# Side-chain swaps in a minibinder against SUMO

An exposed β-strand poses a chemical problem: its backbone needs hydrogen-bond partners, while the side chains around it can be oily or charged. This target, small ubiquitin-related modifier (SUMO), offers such a strand beside a helix, plus a C-terminal tail rich in valine and phenylalanine.

Target: MSEEKPKEGVKTENDHINLKVAGQDGSVVQFKIKRHTPLSKLMKAYCERQGLSIRQIRFRFDGQPINETDTPAQLEMEDEDTIDVFQQQTGGNILKGVVFSF

Starting 91-residue minibinder: SALPESIPPAALRIRVIVEYDERRGVWDQTVKYFRRDKDDPNVFNLILVERYTFRTEEAMMAKVRELRAYMGPYLIVIDENGNPDVYQLPQ

Structure prediction before any mutation:
């Protein structure tokens, strides 16, 4: 039986995970993030790219709300997992000064 | 439009700033176009600014989505400090 040499546990700095953020309109935005980085960073970047206020939307994984301090590791996310985005009805107007970057 | 069609999306970055003007009841939108510097690939230079006015949020956002679609598929990489960086993906 050939021996396979595992290297897990020593590459935390470059240990990225690929995630997809799916909107109800069928849009998908791809992210790469380290497993211990708070998902609030992903959520903020999504809002900036899509021109949405964080107050206007909710993020869920496996049907559960994502908290600001949650990390991919804490939620046991796997590569290519999907985060779902739901709009929260708040009256429709976008806040002043929103920036999109492409 | 004023943007030259010869600029490929990989050499282009677009920043859109939107603001609701309550006094006039309209959405003001500023679109800034940047082109990758030919000598330093990490630098983008501002080459064009366009300004639009929309009566509805829907019309304003439709323009944003049009600009995003023009740029094609992309990947956002979040670094350890939480800073995003955007990379074009092949179509």
């Amino acid at each position: 039986m050939s021996e396979e040499k595992p290297k897990e546990g020593v590459k935390t700095e470059n240990d990225h995970i690929n995630l997809k953020v799916a909107g109800q309109d069928g849009s998908v935005v791809q992210f790469k993030i380290k497993r211990h980085t708070p998902l609030s960073k992903l959520m903020k970047a999504y809002c900036e790219r899509q021109g949405l206020s964080i107050r206007q939307i909710r993020f869920r994984f496996d049907g559960q709300p994502i908290n600001e301090t949650d990390t991919p590791a804490q939620l046991e996310m796997e590569d290519e997992d999907t985060i779902d985005v739901f709009q929260q009805q708040t009256g429709g107007n976008i806040l002043k000064g929103v920036v999109f970057s492409f | 439009s004023a943007l030259p069609e010869s600029i490929p999306p990989a050499a282009l970055r677009i920043r859109v700033i939107v603001e609701y003007d309550e006094r006039r009841g309209v959405w003001d939108q500023t679109v800034k176009y940047f082109r990758r510097d030919k000598d330093d690939p990490n630098v983008f230079n501002l080459i064009l600014v366009e300004r639009y006015t929309f009566r509805t949020e829907e019309a304003m956002m439709a323009k944003v989505r049009e600009l995003r679609a023009y740029m094609g598929p992309y990947l956002i990489v979040i670094d350890e400090n939480g800073n995003p960086d955007v990379y074009q993906l092949p179509q």

All structures and binding outcomes here come from computation, with none measured at the bench.

In the starting model, binder strand 4 pairs with target Q30 and K32. Binder strand 1 pairs with the tail, whose F100 and F102 lie against binder helix 1. Each design is compared with the baseline, the best design so far.

## W27F

Problem: What does W27F, a smaller aromatic in binder strand 2, do?

Solution: It scores level with the baseline, which stays. Tryptophan touches target I94, while phenylalanine finds no steady partner, so that contact appears dispensable.

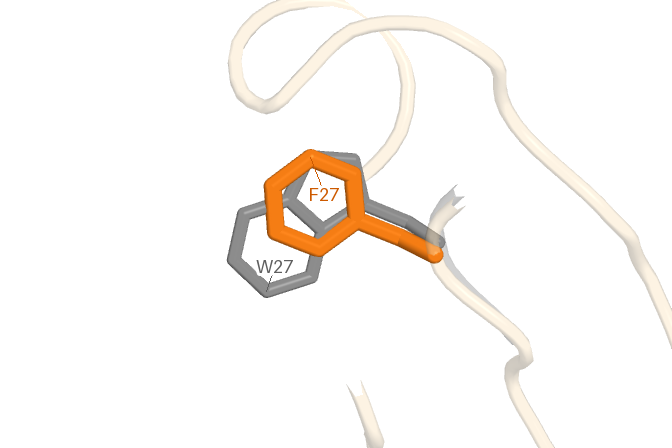
W27F with no target residue nearby; close-ups show old side chains gray, new ones orange and target residues blue. Each close-up shows one of several predicted models, with close polar atoms joined by dashes; the description keeps to bonds found in a majority of the models.

## I14N, V18W and L75Y

Problem: How do I14N and V18W in binder strand 1 fare with L75Y in strand 4?

Solution: The design scores far below the baseline and cannot be placed reliably. The original residues touch target F102, V98/F100 and Q30/F31, respectively. Added polarity or bulk may disrupt these fits, but no single swap can be blamed.

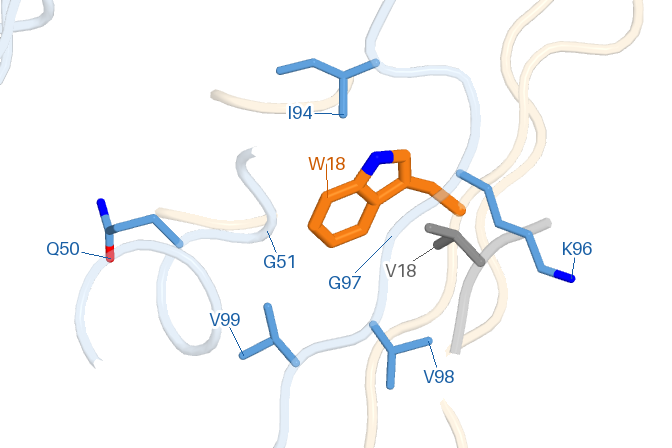
V18W with target Q50, G51, I94 and K96–V99.

## Y20F

Problem: Does Y20F, removing a hydroxyl from binder strand 1, matter?

Solution: It scores about even and is not kept. Neither ring holds a steady target contact, which probably explains the indifference.

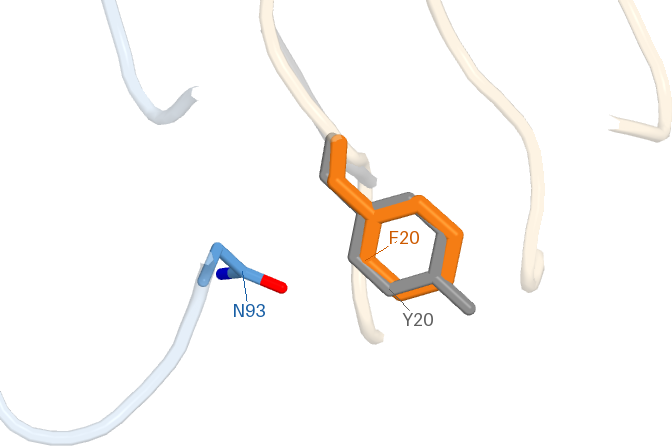
Y20F with target N93.

## E80M

Problem: What happens when E80M removes a charge from a binder loop?

Solution: It scores far below the baseline, with no dependable bound arrangement. Glutamate forms a salt bridge with target K34, which neutral methionine cannot make. An acid may suit this spot.

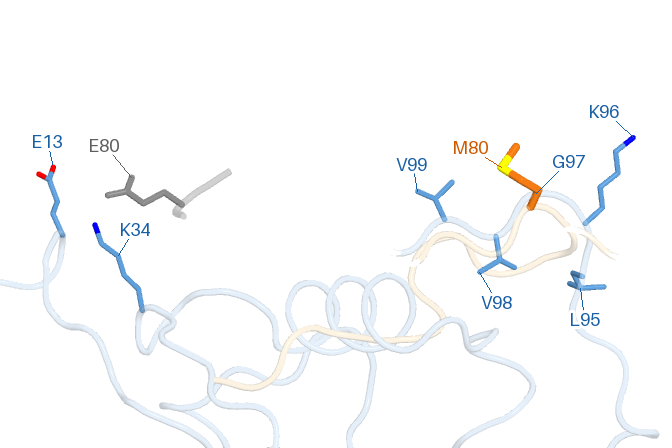
E80M with target E13, K34 and L95–V99.

## R68F

Problem: How does R68F, an aromatic in binder helix 1, compare?

Solution: It scores below the baseline. Both side chains touch target F102, but only arginine hydrogen-bonds to target Q50. The lost polar character may be the cost.

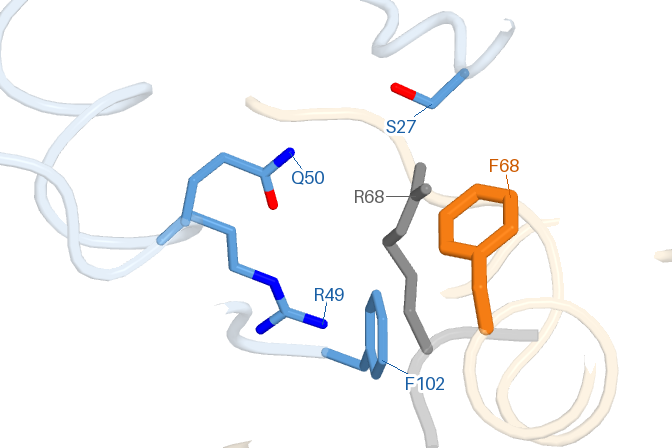
R68F with target S27, R49, Q50 and F102.

## L75H

Problem: What about L75H in binder strand 4?

Solution: This design scores below the baseline. Leucine rests against target Q30 and F31, while histidine keeps only Q30. It may give up nonpolar contact without gaining anything in return.

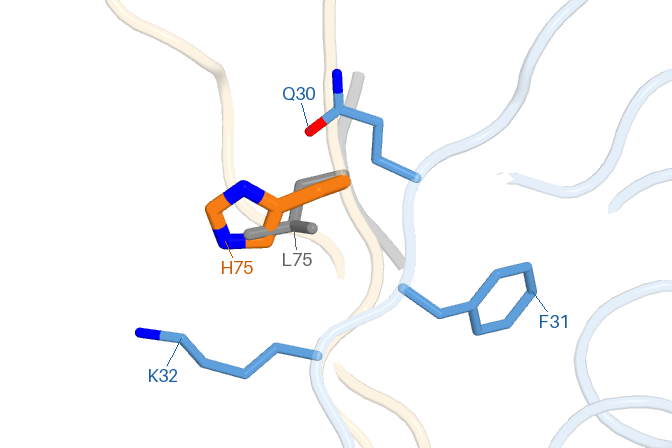
L75H with target Q30, F31 and K32.

## I14F

Problem: What does I14F, a larger hydrophobe in binder strand 1, bring?

Solution: It scores below the baseline. The backbone hydrogen bonding and packing with target F102 both survive, so the contacts do not explain the drop.

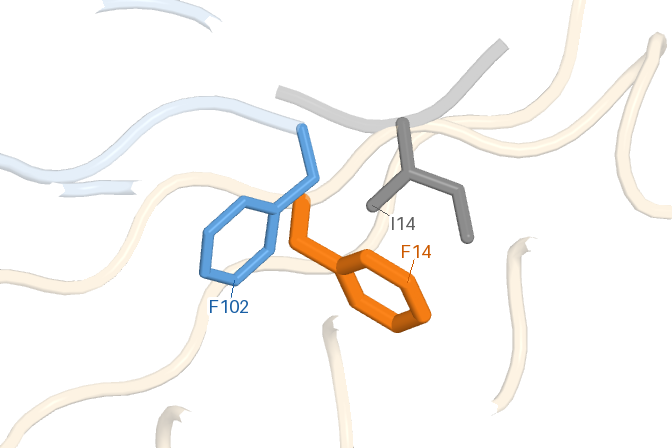
I14F with target F102.

## R68Y

Problem: How does R68Y, a ring with a hydroxyl, fare in binder helix 1?

Solution: Like phenylalanine, it scores below the baseline. Tyrosine keeps target F102, touches S27 and hydrogen-bonds to the V28 backbone, but loses Q50. Arginine's charge or flexible reach seems to suit this position better than either ring.

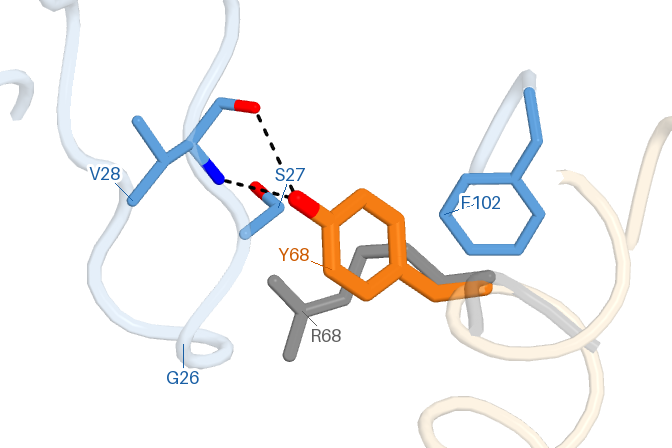
R68Y with target G26, S27, V28 and F102.

## E19H, E80K and V86H

Problem: What comes of combining binder swaps E19H (strand 1), E80K (loop) and V86H (strand 5)?

Solution: The design scores far below the baseline, and its placement is uncertain. E19 only grazes target K96 and G97, as V86 does target R49. E80K turns the salt bridge with target K34 into a possible repulsion, a plausible cause that this design cannot isolate.

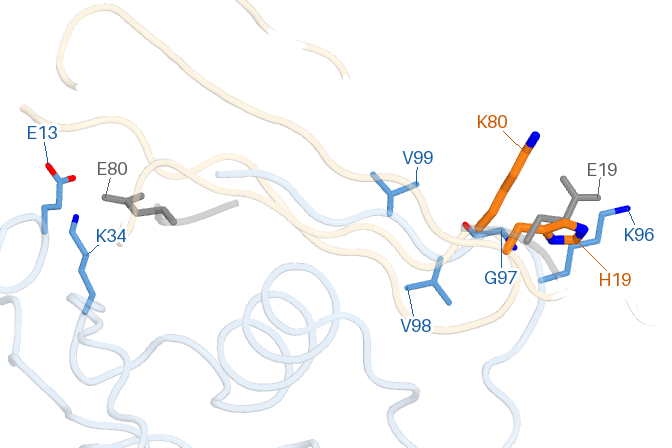
E80K and E19H with target E13, K34 and K96–V99.

## I76L

Problem: Does I76L, moving a branch point in binder strand 4, matter?

Solution: It scores on a par with the baseline, which stands. Leucine loses target V29 but keeps F31, R49 and the backbone bonds to Q30 and K32. Either isomer apparently fills the space adequately.

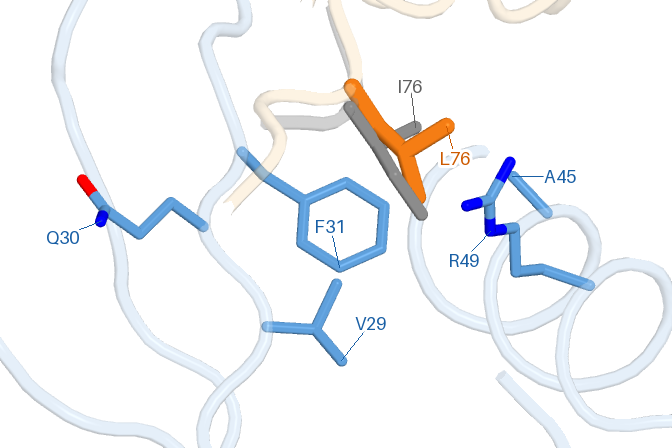
I76L with target V29, Q30, F31, A45 and R49.

## V16A

Problem: What does V16A, trimming a side chain in binder strand 1, do?

Solution: It scores above the baseline and replaces it. Alanine gives up valine's packing against target F100 but keeps the backbone pairing. Binder R15 now reaches target S101, and binder I17 meets target V99. A smaller side chain may let the tail settle more closely along the strand.

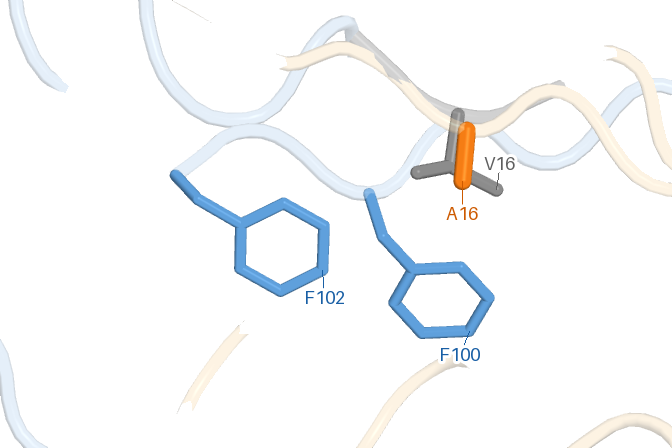
V16A with target F100 and F102.

## D85Y

Problem: How does D85Y, trading acid for aromatic in binder strand 5, fare?

Solution: It scores much the same as the V16A baseline and is set aside. Neither residue engages the target steadily, so there is probably little to gain or lose.

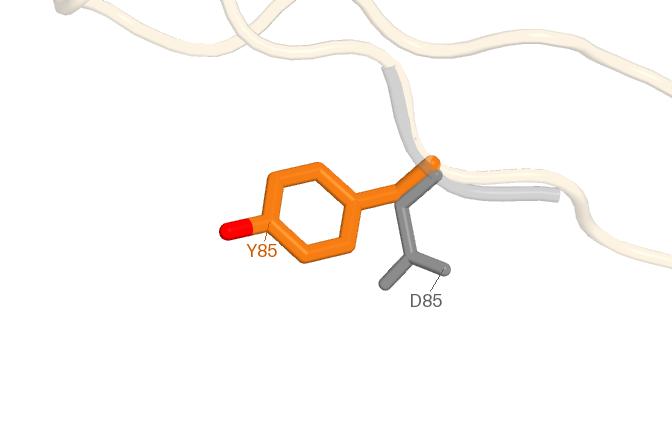
D85Y, with no target residue close enough to draw.

## R15L

Problem: What follows from R15L, a shorter, uncharged residue in binder strand 1?

Solution: The design scores below the baseline. Leucine touches target V99 and S101 just as arginine does, so the contacts leave the loss unexplained.

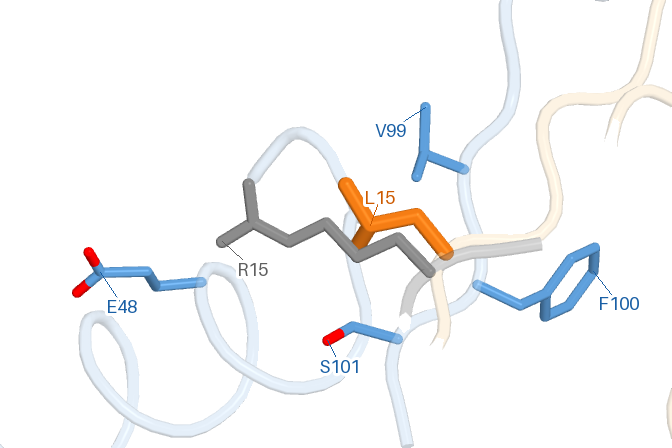
R15L with target E48, V99, F100 and S101.

## E80D

Problem: What does E80D, shortening the binder's loop acid, change?

Solution: It scores level with the baseline and is not adopted. Aspartate forms a salt bridge with target K34, whereas glutamate has no steady contact in the current baseline. Both acids serve, though the bridge alone evidently does not set the outcome.

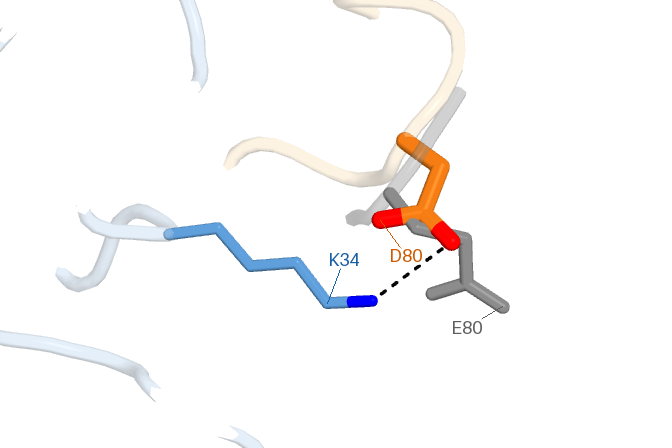
E80D with target K34.

## L67M

Problem: How does L67M, an unbranched hydrophobe in binder helix 1, compare?

Solution: It scores below the baseline. Methionine still touches target F102, but binder R15 loses target S101. The more flexible side chain may support the tail's end less well.

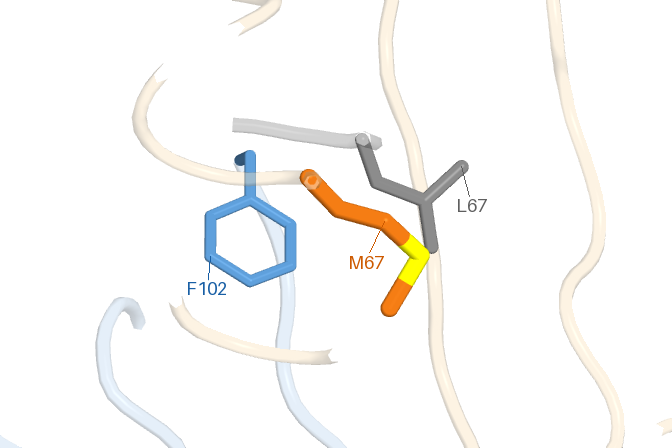
L67M with target F102.

## R15Y, L75E and D85F

Problem: How do binder swaps R15Y (strand 1), L75E (strand 4) and D85F (strand 5) fare together?

Solution: The design scores above the baseline, and all three carry forward. Y15 keeps target V99 and S101 and adds Q50 and G51, spanning the tail and the folded domain. E75 loses target F31, as histidine did, but gains a salt bridge with K32. F85, like the aspartate, has no steady partner.

Elsewhere, binder A16 and Y74 gain target F102, Y74 hydrogen-bonds to target R49, and binder W27 loses target L95. The broad ring and the charge pair are both plausible contributors, but neither is tested alone.

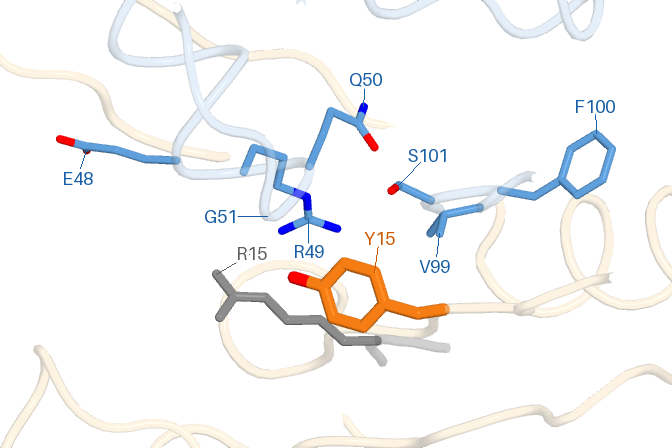
R15Y with target E48–G51 and V99–S101.

## L12W

Problem: What does L12W, a large aromatic in binder strand 1, do?

Solution: It scores above the baseline and is kept. Leucine's backbone hydrogen-bonds to target R49, which tryptophan only brushes, and binder A16 and Y74 lose target F102. These contacts do not account for the gain.

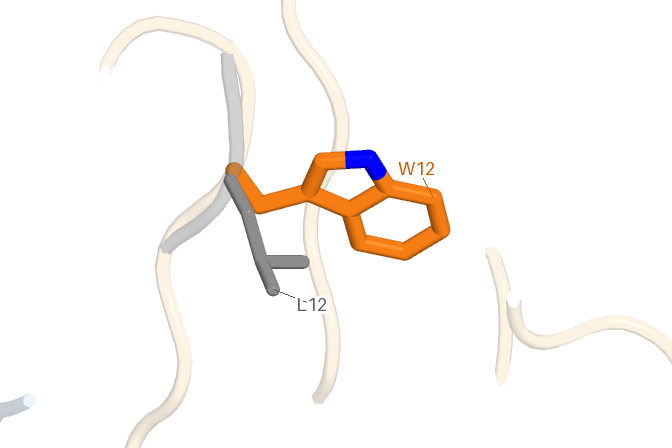
L12W, with no target residue close enough to draw.

## The resulting design

The best design carries L12W, R15Y, V16A, L75E and D85F. It scores far above the start, with a confidently predicted interface.

Final sequence: SALPESIPPAAWRIYAIVEYDERRGVWDQTVKYFRRDKDDPNVFNLILVERYTFRTEEAMMAKVRELRAYMGPYEIVIDENGNPFVYQLPQ

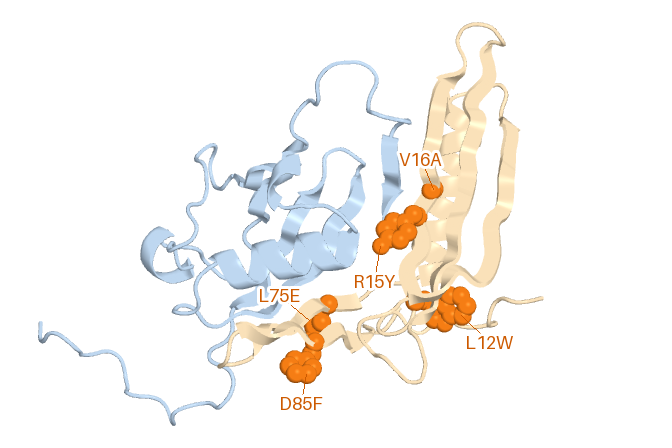
The final complex, with target pale blue, binder pale orange and changed side chains as orange spheres.

## What this target wants

The predictions favor a binder that pairs backbones at two places. On the folded domain, binder I76 and I78 pair with target Q30 and K32 and lay hydrophobic side chains against F31, with leucine also acceptable at 76. Nearby, binder Y74 hydrogen-bonds to target R49.

Along the tail, binder positions 14, 16 and 18 pair with target F102, F100 and V98. The favored side chains are isoleucine at 14 and a small alanine at 16, with valine retained at 18. Binder M61, V64, L67 and M71 give the tail's phenylalanines a nonpolar bed.

Around these contacts, the models favor an acid at binder position 80 near target K34 and arginine at 68. Tyrosine at 15 and glutamate at 75, facing target K32, are supported only as part of a combination. Tryptophan at 12 helps for unclear reasons.

The predictions argue against losing the acid at 80, phenylalanine or tyrosine at 68, phenylalanine at 14, leucine at 15, methionine at 67 and histidine at 75.